Target, a rubrerythrin diiron-binding domain-containing protein from unclassified Bdellovibrionales (possibly one domain of it): MQNVFDVIKEREKVMEQYYRDLVKKTTNQGIKSILLMIADEESKHFDHFESMKKQIANPEKSTLLVDSRKILKSLKQNKNITPINISQLELYEKIRDEEKRSEILFKDLANNENDRELKSIYDQVANEEHRHYLIMDEICEFIARPNDWVESPEFSNLDHY
Starting binder, a 63-residue minibinder: SRERLERLEAELADLAQEFIELTDIGDTGAVDAHFDRFHDVMLESIAASKVVAEEEARERRRR

Co-folded model of the target and the binder:
């Protein structure tokens, strides 16, 4: 039980570093803010399995997804076309894809686990990874769309608002 | 074993330190290989942690 918790903590430390390194490569202040919020969620530590059980019984409500989407909506609405290096899009995509691979891994672990408490830990980790995946996928879409905006003469496309 | 788990943990730390340099290179293949290695180390770490837990449980029952 404690050994698996330690592995999960090490995974979170590595992912935190990936996001902080990506911040160093990011110039858009809104996207930087989102990446820092993800890194901060990854930096949470559970000292013991019993501490994690308490948190599962009273889970802290995460606002990460809602707050990230507010920032992205603001960036899209202001049409703040900050030049973003499209060659760095692949770094965002690789981190996004790793979050999805990890989500799948922990969902599979949860499905095969008989210990209810450990199953709940795996599900919580997978849910956190799913949120990070969604945010990163939406950032990737935002980065990739500058060409669509420039090449779309039909600005009145109905969903622009 | 606990020794294998400790080696895997050290490898995770090494992977975290390598990423910043890879972001400067722009070699897609190197980035792909890095994340494949991270995922494999994660799988191995989880498997190793289960083996350690079973070994410790058996030792308590036999001692």
């Amino acid at each position: 039980m404690q050994n698996v918790f330690d592995v999960i903590k090490e995974r979170e430390k590595v992912m935190e570093q990936y996001y902080r390194d990506l911040v160093k490569k990011t110039t858009n202040q809104g996207i930087k803010s989102i990446l820092l919020m993800i890194a901060d969620e990854e930096s949470k530590h559970f000292d013991h399995f019993e501490s994690m059980k308490k948190q599962i019984a009273n889970p802290e409500k995460s606002t990460l997804l809602v707050d990230s989407r507010k920032i992205l909506k603001s960036l899209k609405q202001n049409k703040n076309i900050t030049p973003i290096n499209i060659s760095q899009l692949e770094l965002y995509e690789k981190i996004r894809d790793e979050e999805k691979r990890s989500e799948i891994l922990f969902k599979d672990l949860a499905n095969n686990e008989n210990d209810r408490e450990l199953k709940s830990i795996y599900d919580q980790v997978a849910n956190e990874e799913h949120r990070h995946y969604l945010i990163m996928d939406e950032i990737c879409e935002f980065i990739a769309r500058p060409n669509d905006w420039v090449e779309s003469p039909e600005f009145s496309n109905l969903d622009h608002y | 074993s606990r020794e294998r788990l400790e080696r895997l943990e050290a490898e995770l730390a090494d992977l975290a330190q390598e990423f910043i340099e890879l972001t400067d290179i722009g070699d897609t293949g190197a980035v792909d290989a890095h994340f494949d290695r991270f995922h494999d180390v994660m799988l191995e770490s989880i498997a190793a942690s289960k083996v350690v837990a079973e070994e410790e449980a058996r030792e308590r029952r036999r001692r």

The site is a mostly helical face of the target, where nonpolar side chains such as Val7, Val14, Leu91 and Leu105 sit among charged ones such as Asp21, Lys94, Glu98 and Arg101. Tyr18 lies in the middle. The binder meets this face with two helices. On helix 1, Phe19 rests against the target's Tyr18, Asp21 and Ile95. On helix 2, Phe35 and Phe38 both reach Tyr18 and Glu98, while Asp32 and Asp36 form salt bridges with the target's Lys94 and Arg101.

No lab measurement stands behind any of this: the structures are computed, and each effect is called from a prediction model's own score of the interface. Each step makes two swaps in the template, the best design so far, and asks what follows. Try answering before you read on.

### Step 1: positions 20 and 42

How does changing isoleucine 20 to proline on helix 1, together with methionine 42 to serine on helix 2, affect how well the binder recognises the target?

Prediction: recognition improves. Met42 rests against the target's Arg11; Ser42 keeps that contact and adds a hydrogen bond to it. A small polar side chain plausibly suits a charged arginine better than methionine does. Pro20 touches the target's Asp21 just as Ile20 did, so the contacts don't show what proline contributes, and the two swaps are not separated. Both join the template.

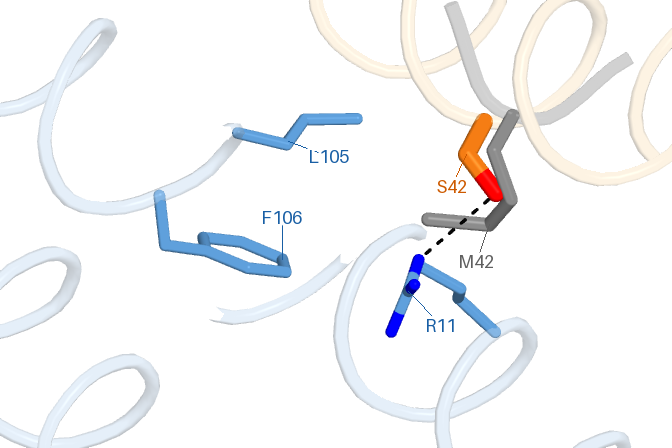
Methionine 42 to serine on the binder, near the target's Arg11, Leu105 and Phe106, with the old side chain gray, the new one orange and the target's residues blue. Throughout, dashed lines are the polar contacts of just the one model drawn; only those that persist from model to model count as bonds in the text.

### Step 2: positions 19 and 32

Suppose the variant with phenylalanine 19 to aspartate and aspartate 32 to valine were built. Would it beat the template at binding the target?

Prediction: probably not; it would fall far short. In the template, Phe19 lies against the target's Tyr18, Asp21 and Leu91. Asp19 holds no steady contact, and the binder shifts in its modelled pose. Val32 still touches the target's Lys94 but cannot form the salt bridge that Asp32 made. A likely factor is the exchange of a large nonpolar ring for a negative charge near the target's own Asp21. The template stays as it is.

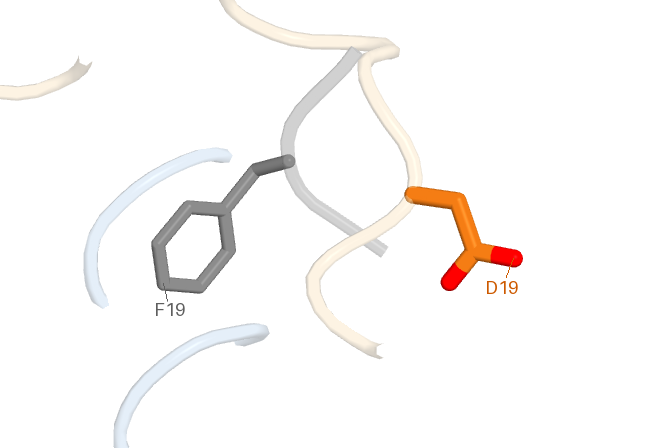
Phenylalanine 19 to aspartate on the binder, with the old binder laid onto the new pose and no target residue close enough to be drawn.

### Step 3: positions 15 and 38

Weaker or stronger: the binder with leucine 15 to histidine and phenylalanine 38 to methionine?

Prediction: much weaker. Phe38 touches five target residues: Arg11, Val14, Met15, Tyr18 and Glu98. Met38 keeps only Val14 and Glu98. Position 15 grazes the target's Val14 before and after, so its contacts say little. Methionine is nonpolar too, but it has no aromatic ring to set against Tyr18, which may be part of the loss. Neither swap is kept.

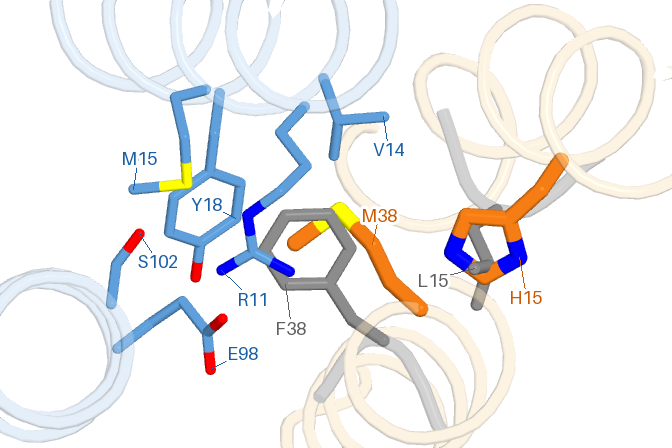
Phenylalanine 38 to methionine and leucine 15 to histidine on the binder, with the target's Arg11, Val14, Met15, Tyr18, Glu98 and Ser102.

### Step 4: positions 35 and 45

What happens to recognition of the target when phenylalanine 35 becomes tyrosine and serine 45 becomes aspartate, both on helix 2?

Prediction: recognition suffers badly. The template's Phe35 lies against the target's Tyr18, Lys94 and Glu98, and its backbone hydrogen-bonds to Arg101. Ser45 only brushes Val7. For the variant, the model settles on no pose it trusts, so there are no new contacts to compare and no way to divide the blame. One possible factor is a negative charge placed near nonpolar Val7. The template is unchanged.

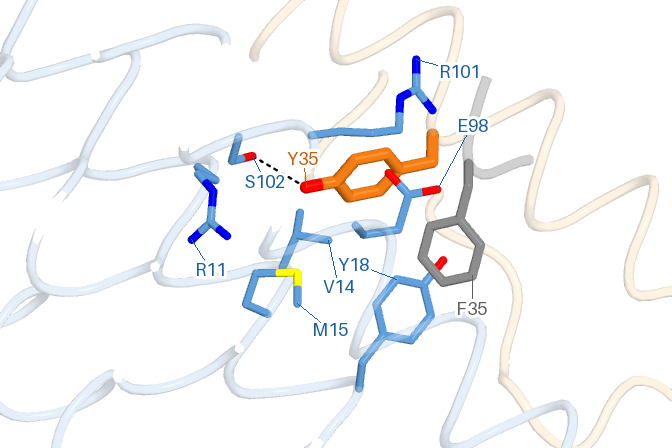
Phenylalanine 35 to tyrosine on the binder, with the target's Arg11, Val14, Met15, Tyr18, Glu98, Arg101 and Ser102.

### Step 5: positions 19 and 36

Would a variant carrying phenylalanine 19 to methionine and aspartate 36 to glutamate outdo the template at binding the target?

Prediction: probably not; it would fall short. Met19 still touches the target's Tyr18 but loses Asp21 and Leu91, which Phe19 reached. Glu36 keeps the salt bridge to the target's Arg101, yet the hydrogen bond from Phe35's backbone to that same arginine disappears. The narrower reach of methionine at 19 may explain part of the drop, though the swaps are not tested apart. The template carries on without them.

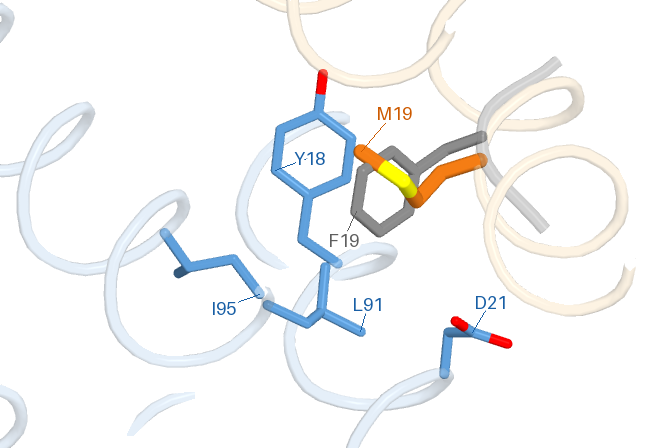
Phenylalanine 19 to methionine on the binder, with the target's Tyr18, Asp21, Leu91 and Ile95.

### Step 6: positions 36 and 42

Stronger or weaker: the binder with aspartate 36 to glutamate and serine 42 to asparagine?

Prediction: much weaker. Glu36 again holds its salt bridge to the target's Arg101, and again the hydrogen bond from Phe35's backbone is lost. Asn42 still rests on the target's Arg11 but no longer hydrogen-bonds to it, as Ser42 does. Asparagine is polar too, so polarity alone does not seem to be enough here; the larger side chain may fit less well. The template keeps Asp36 and Ser42.

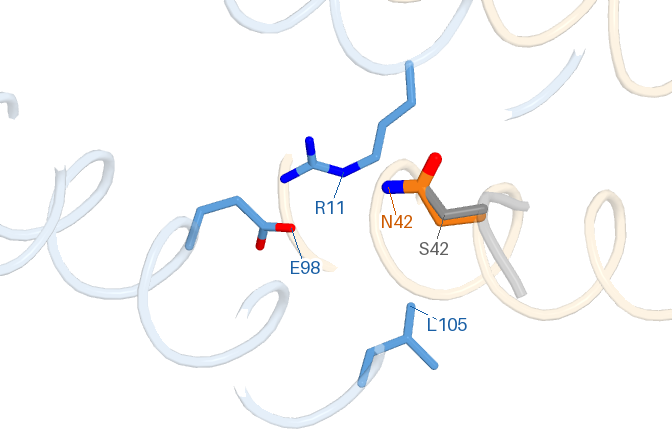
Serine 42 to asparagine on the binder, with the target's Arg11, Glu98 and Leu105.

### Step 7: positions 15 and 32

Can you work out what leucine 15 to lysine and aspartate 32 to glutamate do, together, to recognition of the target?

Prediction: recognition suffers. Glu32 keeps the salt bridge to the target's Lys94, as its matching charge allows. Lys15 only grazes Val14 and Tyr18. The visible losses are elsewhere: Leu12 leaves the target's Val14, Val31 leaves Lys94 and Ser49 leaves Val7. Those small retreats fit the result, but they don't show which swap causes it. Neither enters the template.

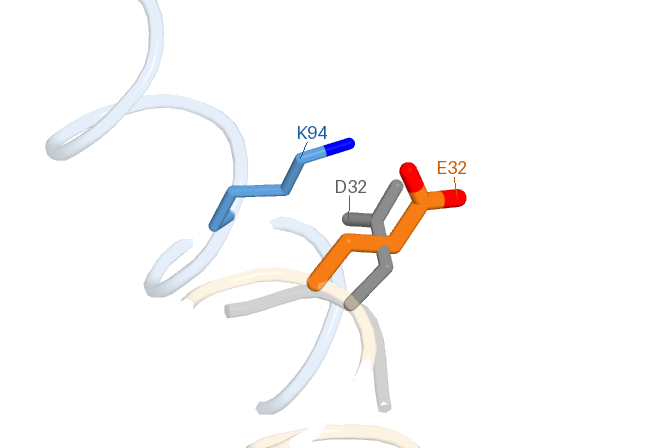
Aspartate 32 to glutamate on the binder, with the target's Lys94.

### Step 8: positions 23 and 39

Say threonine 23 and histidine 39 both become glutamate. Does the variant beat the template at binding the target?

Prediction: probably not; it would come out weaker. Thr23 hydrogen-bonds to the target's Lys25 and touches Leu91, whereas Glu23 merely grazes Lys25. His39 lies against the target's Arg101 and Leu105; Glu39 keeps the arginine, loses the leucine and comes near Glu98. Two negative charges close together there are a plausible handicap. The template remains the same.

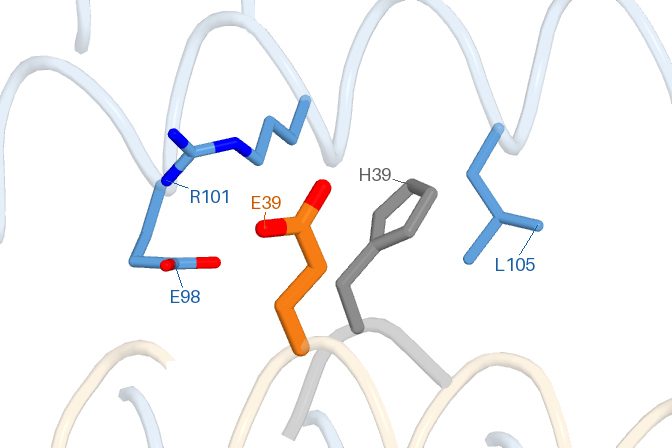
Histidine 39 to glutamate on the binder, with the target's Glu98, Arg101 and Leu105.

### Step 9: positions 38 and 45

Is the binder weaker or stronger with phenylalanine 38 to methionine and serine 45 to threonine?

Prediction: much weaker. Met38 keeps the target's Arg11, Val14 and Met15 but loses Tyr18 and Glu98. Thr45 makes a firmer contact with the target's Val7 than Ser45 does, which does not rescue the design. As in step 3, methionine at 38 goes with a lost contact to Tyr18, so an aromatic ring probably matters at this position. The template keeps Phe38.

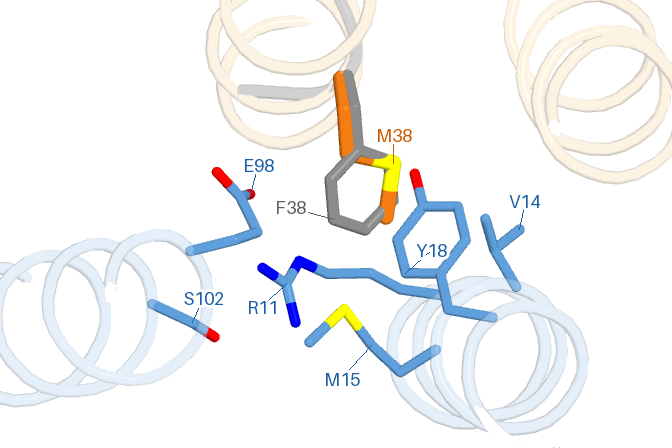
Phenylalanine 38 to methionine on the binder, with the target's Arg11, Val14, Met15, Tyr18, Glu98 and Ser102.

### Step 10: positions 16 and 56

What is the effect on target recognition of alanine 16 to glutamate on helix 1 and glutamate 56 to serine on helix 2?

Prediction: recognition looks essentially the same. Ala16 touches the target's Val14 and Gln17; Glu16 keeps Val14 and exchanges Gln17 for Lys13. Glu56 gives up a hydrogen bond to the target's Asn3, and Ser56 puts nothing steady in its place. That bond therefore seems to count for little, unless Glu16 quietly makes up for it. With no gain predicted, the template is not updated.

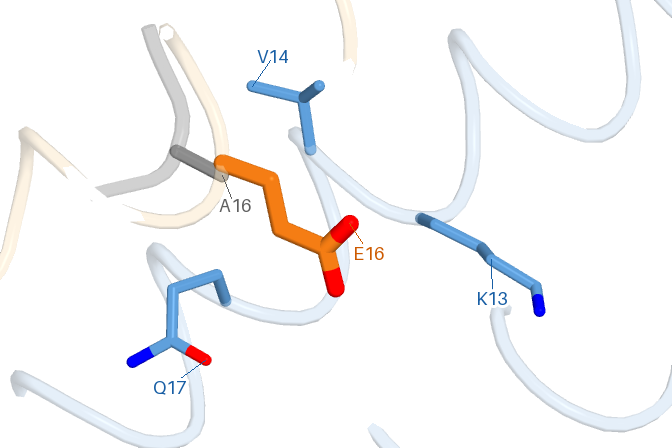
Alanine 16 to glutamate on the binder, with the target's Lys13, Val14 and Gln17.

### Step 11: positions 35 and 50

Imagine building the variant with phenylalanine 35 to aspartate and lysine 50 to arginine. Is it a better binder of the target than the template?

Prediction: probably not; it would fall far short. Asp35 gains a salt bridge to the target's Lys94 and a hydrogen bond to Tyr18, but it also sits near the like-charged Glu98, and the pose shifts. Arg50 keeps Lys50's salt bridge to the target's Glu113 and loses contact with Val4. New polar bonds evidently don't make up for the lost nonpolar ring, if position 35 is the cause. The template keeps both original residues.

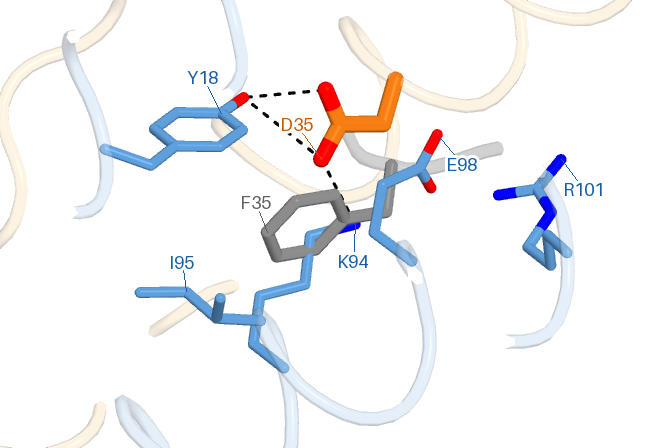
Phenylalanine 35 to aspartate on the binder, with the target's Tyr18, Lys94, Ile95, Glu98 and Arg101.

### Step 12: positions 36 and 46

Weaker, stronger or neither: the binder with aspartate 36 and isoleucine 46 both changed to tyrosine?

Prediction: much weaker. Asp36 holds a salt bridge with the target's Arg101, while Tyr36 has no steady contact. Ile46 lies against Ile8, Phe106 and Leu109 of the target; Tyr46 ends up beside Val4, Leu109, Asn112 and Tyr122, with hydrogen bonds to Glu113 and Tyr122. The whole pose is different, so these are contacts of another arrangement. Losing the charge that pairs with Arg101 may contribute. The template is untouched.

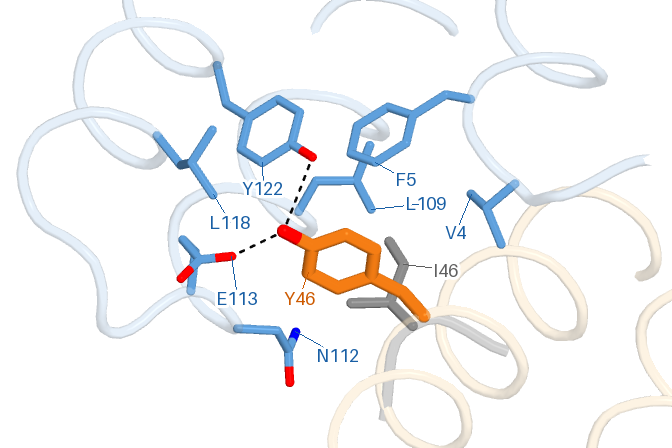
Isoleucine 46 to tyrosine on the binder, with the old binder laid onto the new pose and the target's Val4, Phe5, Leu109, Asn112, Glu113, Leu118 and Tyr122.

### Step 13: positions 24 and 49

How is recognition of the target affected by aspartate 24 to leucine and serine 49 to alanine?

Prediction: recognition looks essentially the same. Asp24 forms a salt bridge with the target's Lys25, and Leu24 only grazes that lysine. Ala49 touches Asn3, Val4 and Val7 exactly as Ser49 does, so the serine's hydroxyl seems to do little there. The salt bridge at 24 also looks dispensable, in contrast to the costly changes around Arg101. The template stays put.

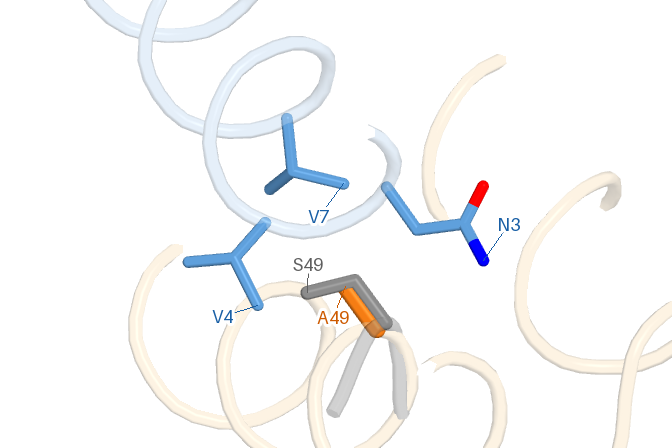
Serine 49 to alanine on the binder, with the target's Asn3, Val4 and Val7.

### Step 14: positions 2 and 35

With arginine 2 changed to leucine and phenylalanine 35 to lysine, would the binder bind the target better than the template does?

Prediction: probably not; it would fall far short. Once more the model finds no arrangement it trusts, so there are no new contacts to read. Arg2 only grazes the target's Asn3 in the template, whereas Phe35 is in the thick of the interface. Lysine would bring a positive charge towards the target's Lys94 and Arg101, which is a plausible source of trouble. Neither swap is adopted.

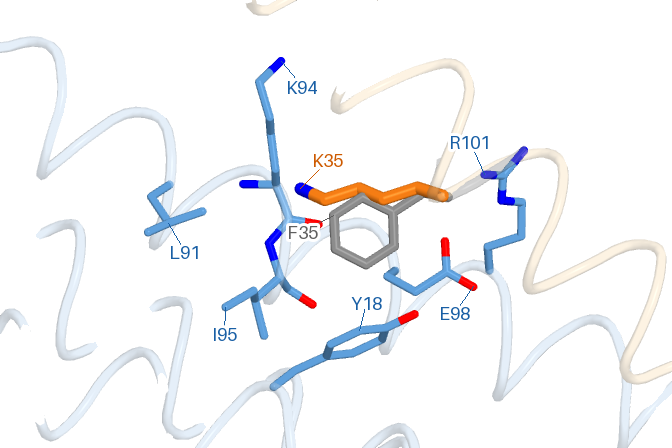
Phenylalanine 35 to lysine on the binder, with the variant laid onto the earlier design's pose and the target's Tyr18, Leu91, Lys94, Ile95, Glu98 and Arg101.

### Step 15: positions 9 and 16

Weaker or stronger: the binder with glutamate 9 to isoleucine and alanine 16 to glycine, both on helix 1?

Prediction: stronger. Glu9 touches only the target's Val7; Ile9 touches Val7, Asp6 and Glu10. Removing a negative charge from beside two acidic residues, and offering Val7 a nonpolar partner, is a reasonable explanation. Gly16 merely grazes Val14 and Gln17, which Ala16 touched more firmly, so its share is unclear. Both swaps enter the template, alongside Pro20 and Ser42.

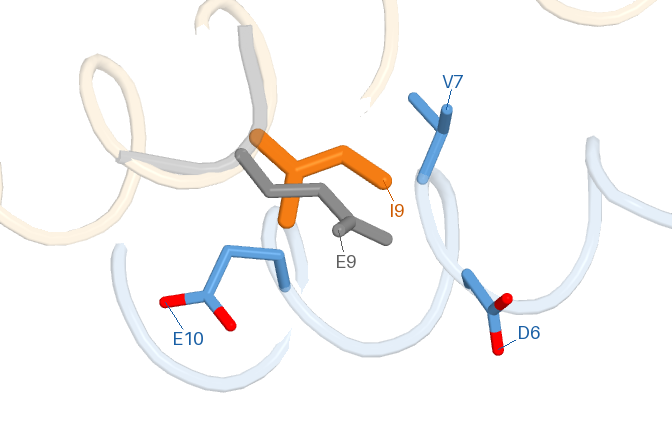
Glutamate 9 to isoleucine on the binder, with the target's Asp6, Val7 and Glu10.

### Step 16: positions 28 and 43

What do threonine 28 to glutamine and leucine 43 to valine do to the binder's recognition of the target?

Prediction: recognition looks essentially the same. Thr28 only grazes Glu90 and Lys94 of the target, while Gln28 hydrogen-bonds to Lys94. Val43 makes a firmer contact with Leu105 than Leu43 does. Against these gains, Val31 loses its contact with Lys94, and the changes may simply offset one another. The template does not change.

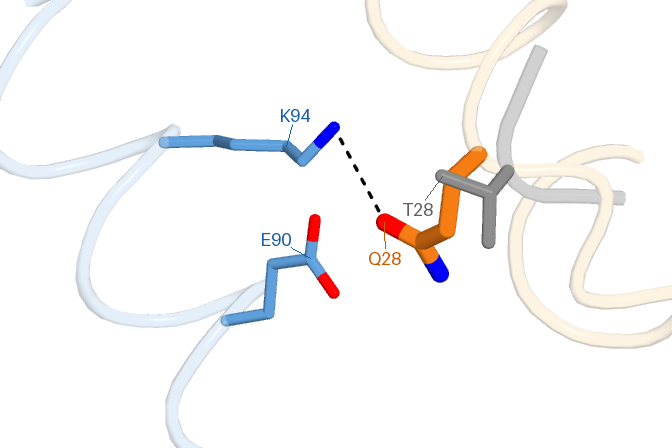
Threonine 28 to glutamine on the binder, with the target's Glu90 and Lys94.

### Step 17: positions 21 and 39

If the variant with glutamate 21 to alanine and histidine 39 to phenylalanine were made, would it beat the template at binding the target?

Prediction: probably not; they'd be even. Position 21 has no steady contact with the target either way. His39 touches Arg101, and Phe39 touches both Arg101 and Leu105. The extra nonpolar contact brings no predicted gain, and the contacts don't say why. The template keeps His39.

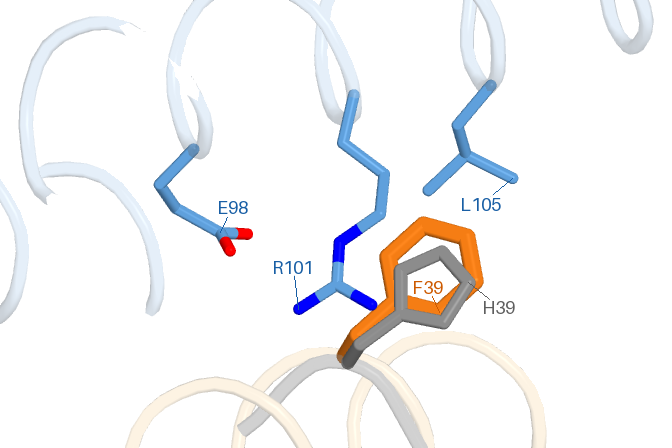
Histidine 39 to phenylalanine on the binder, with the target's Glu98, Arg101 and Leu105.

### Step 18: positions 39 and 43

Stronger, weaker or neither: the binder with histidine 39 to phenylalanine and leucine 43 to valine?

Prediction: neither. Phe39 and Val43 both touch the target's Leu105, and Ile46 picks up Phe106 as well. More nonpolar contact at this edge again leaves the prediction level, perhaps because the edge is already well enough filled. The template stands.

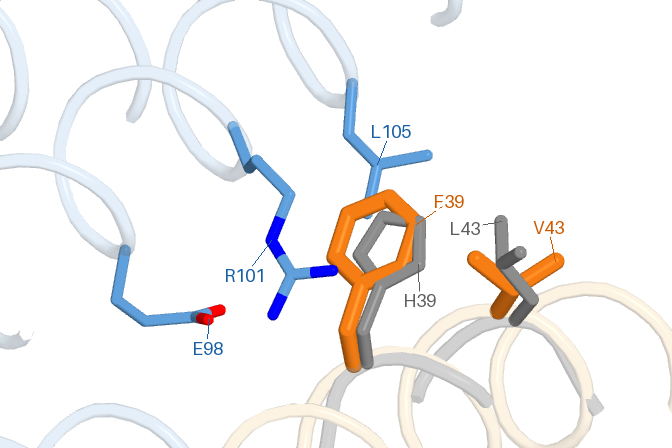
Histidine 39 to phenylalanine and leucine 43 to valine on the binder, with the target's Glu98, Arg101 and Leu105.

### What this target wants

The overall best is the template from step 15, which differs from the start by Ile9, Gly16, Pro20 and Ser42 and is predicted to be far better than it: SRERLERLIAELADLGQEFPELTDIGDTGAVDAHFDRFHDVSLESIAASKVVAEEEARERRRR

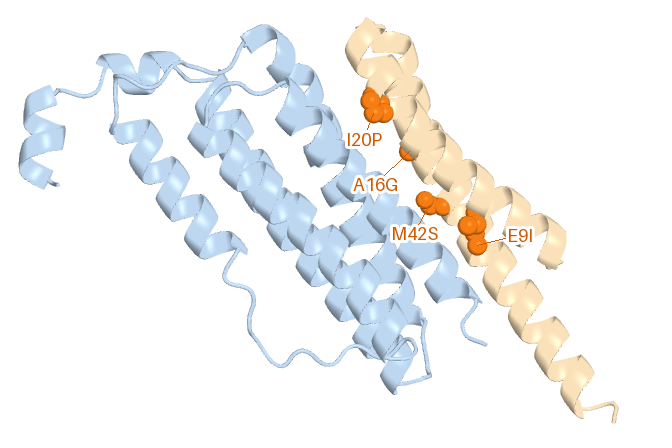
The whole final complex, with the target pale blue, the binder pale orange and the side chains that differ from the start shown as orange spheres.

The predictions favor a binder built around three phenylalanines. Position 38 wants an aromatic ring against the target's Tyr18, since methionine does much worse there with two different partners. Position 35 wants a nonpolar ring: tyrosine, aspartate and lysine all go with large predicted losses. Position 19 also favors phenylalanine over methionine or aspartate. Every one of these swaps had a companion, so the pattern is stronger than any single case.

Around that core, charge needs to match. Aspartate at 36 suits the target's Arg101; even glutamate, which keeps the salt bridge, appears only in weaker designs. Aspartate at 32 pairs with Lys94, though its own importance is never isolated. Serine at 42 suits Arg11, and isoleucine at 9 suits the stretch around Val7, each with the caveat that it arrived alongside another swap.

Other positions look forgiving. Leucine at 24, alanine at 49, glutamine at 28, valine at 43 and phenylalanine at 39 all leave the prediction about level, so they offer freedom but no clear gain. What to avoid is polar or charged groups in place of the core phenylalanines and, more tentatively, acidic side chains near the target's own acids, such as glutamate at 39 beside Glu98. A new hydrogen bond or salt bridge is not a gain if it costs the nonpolar core.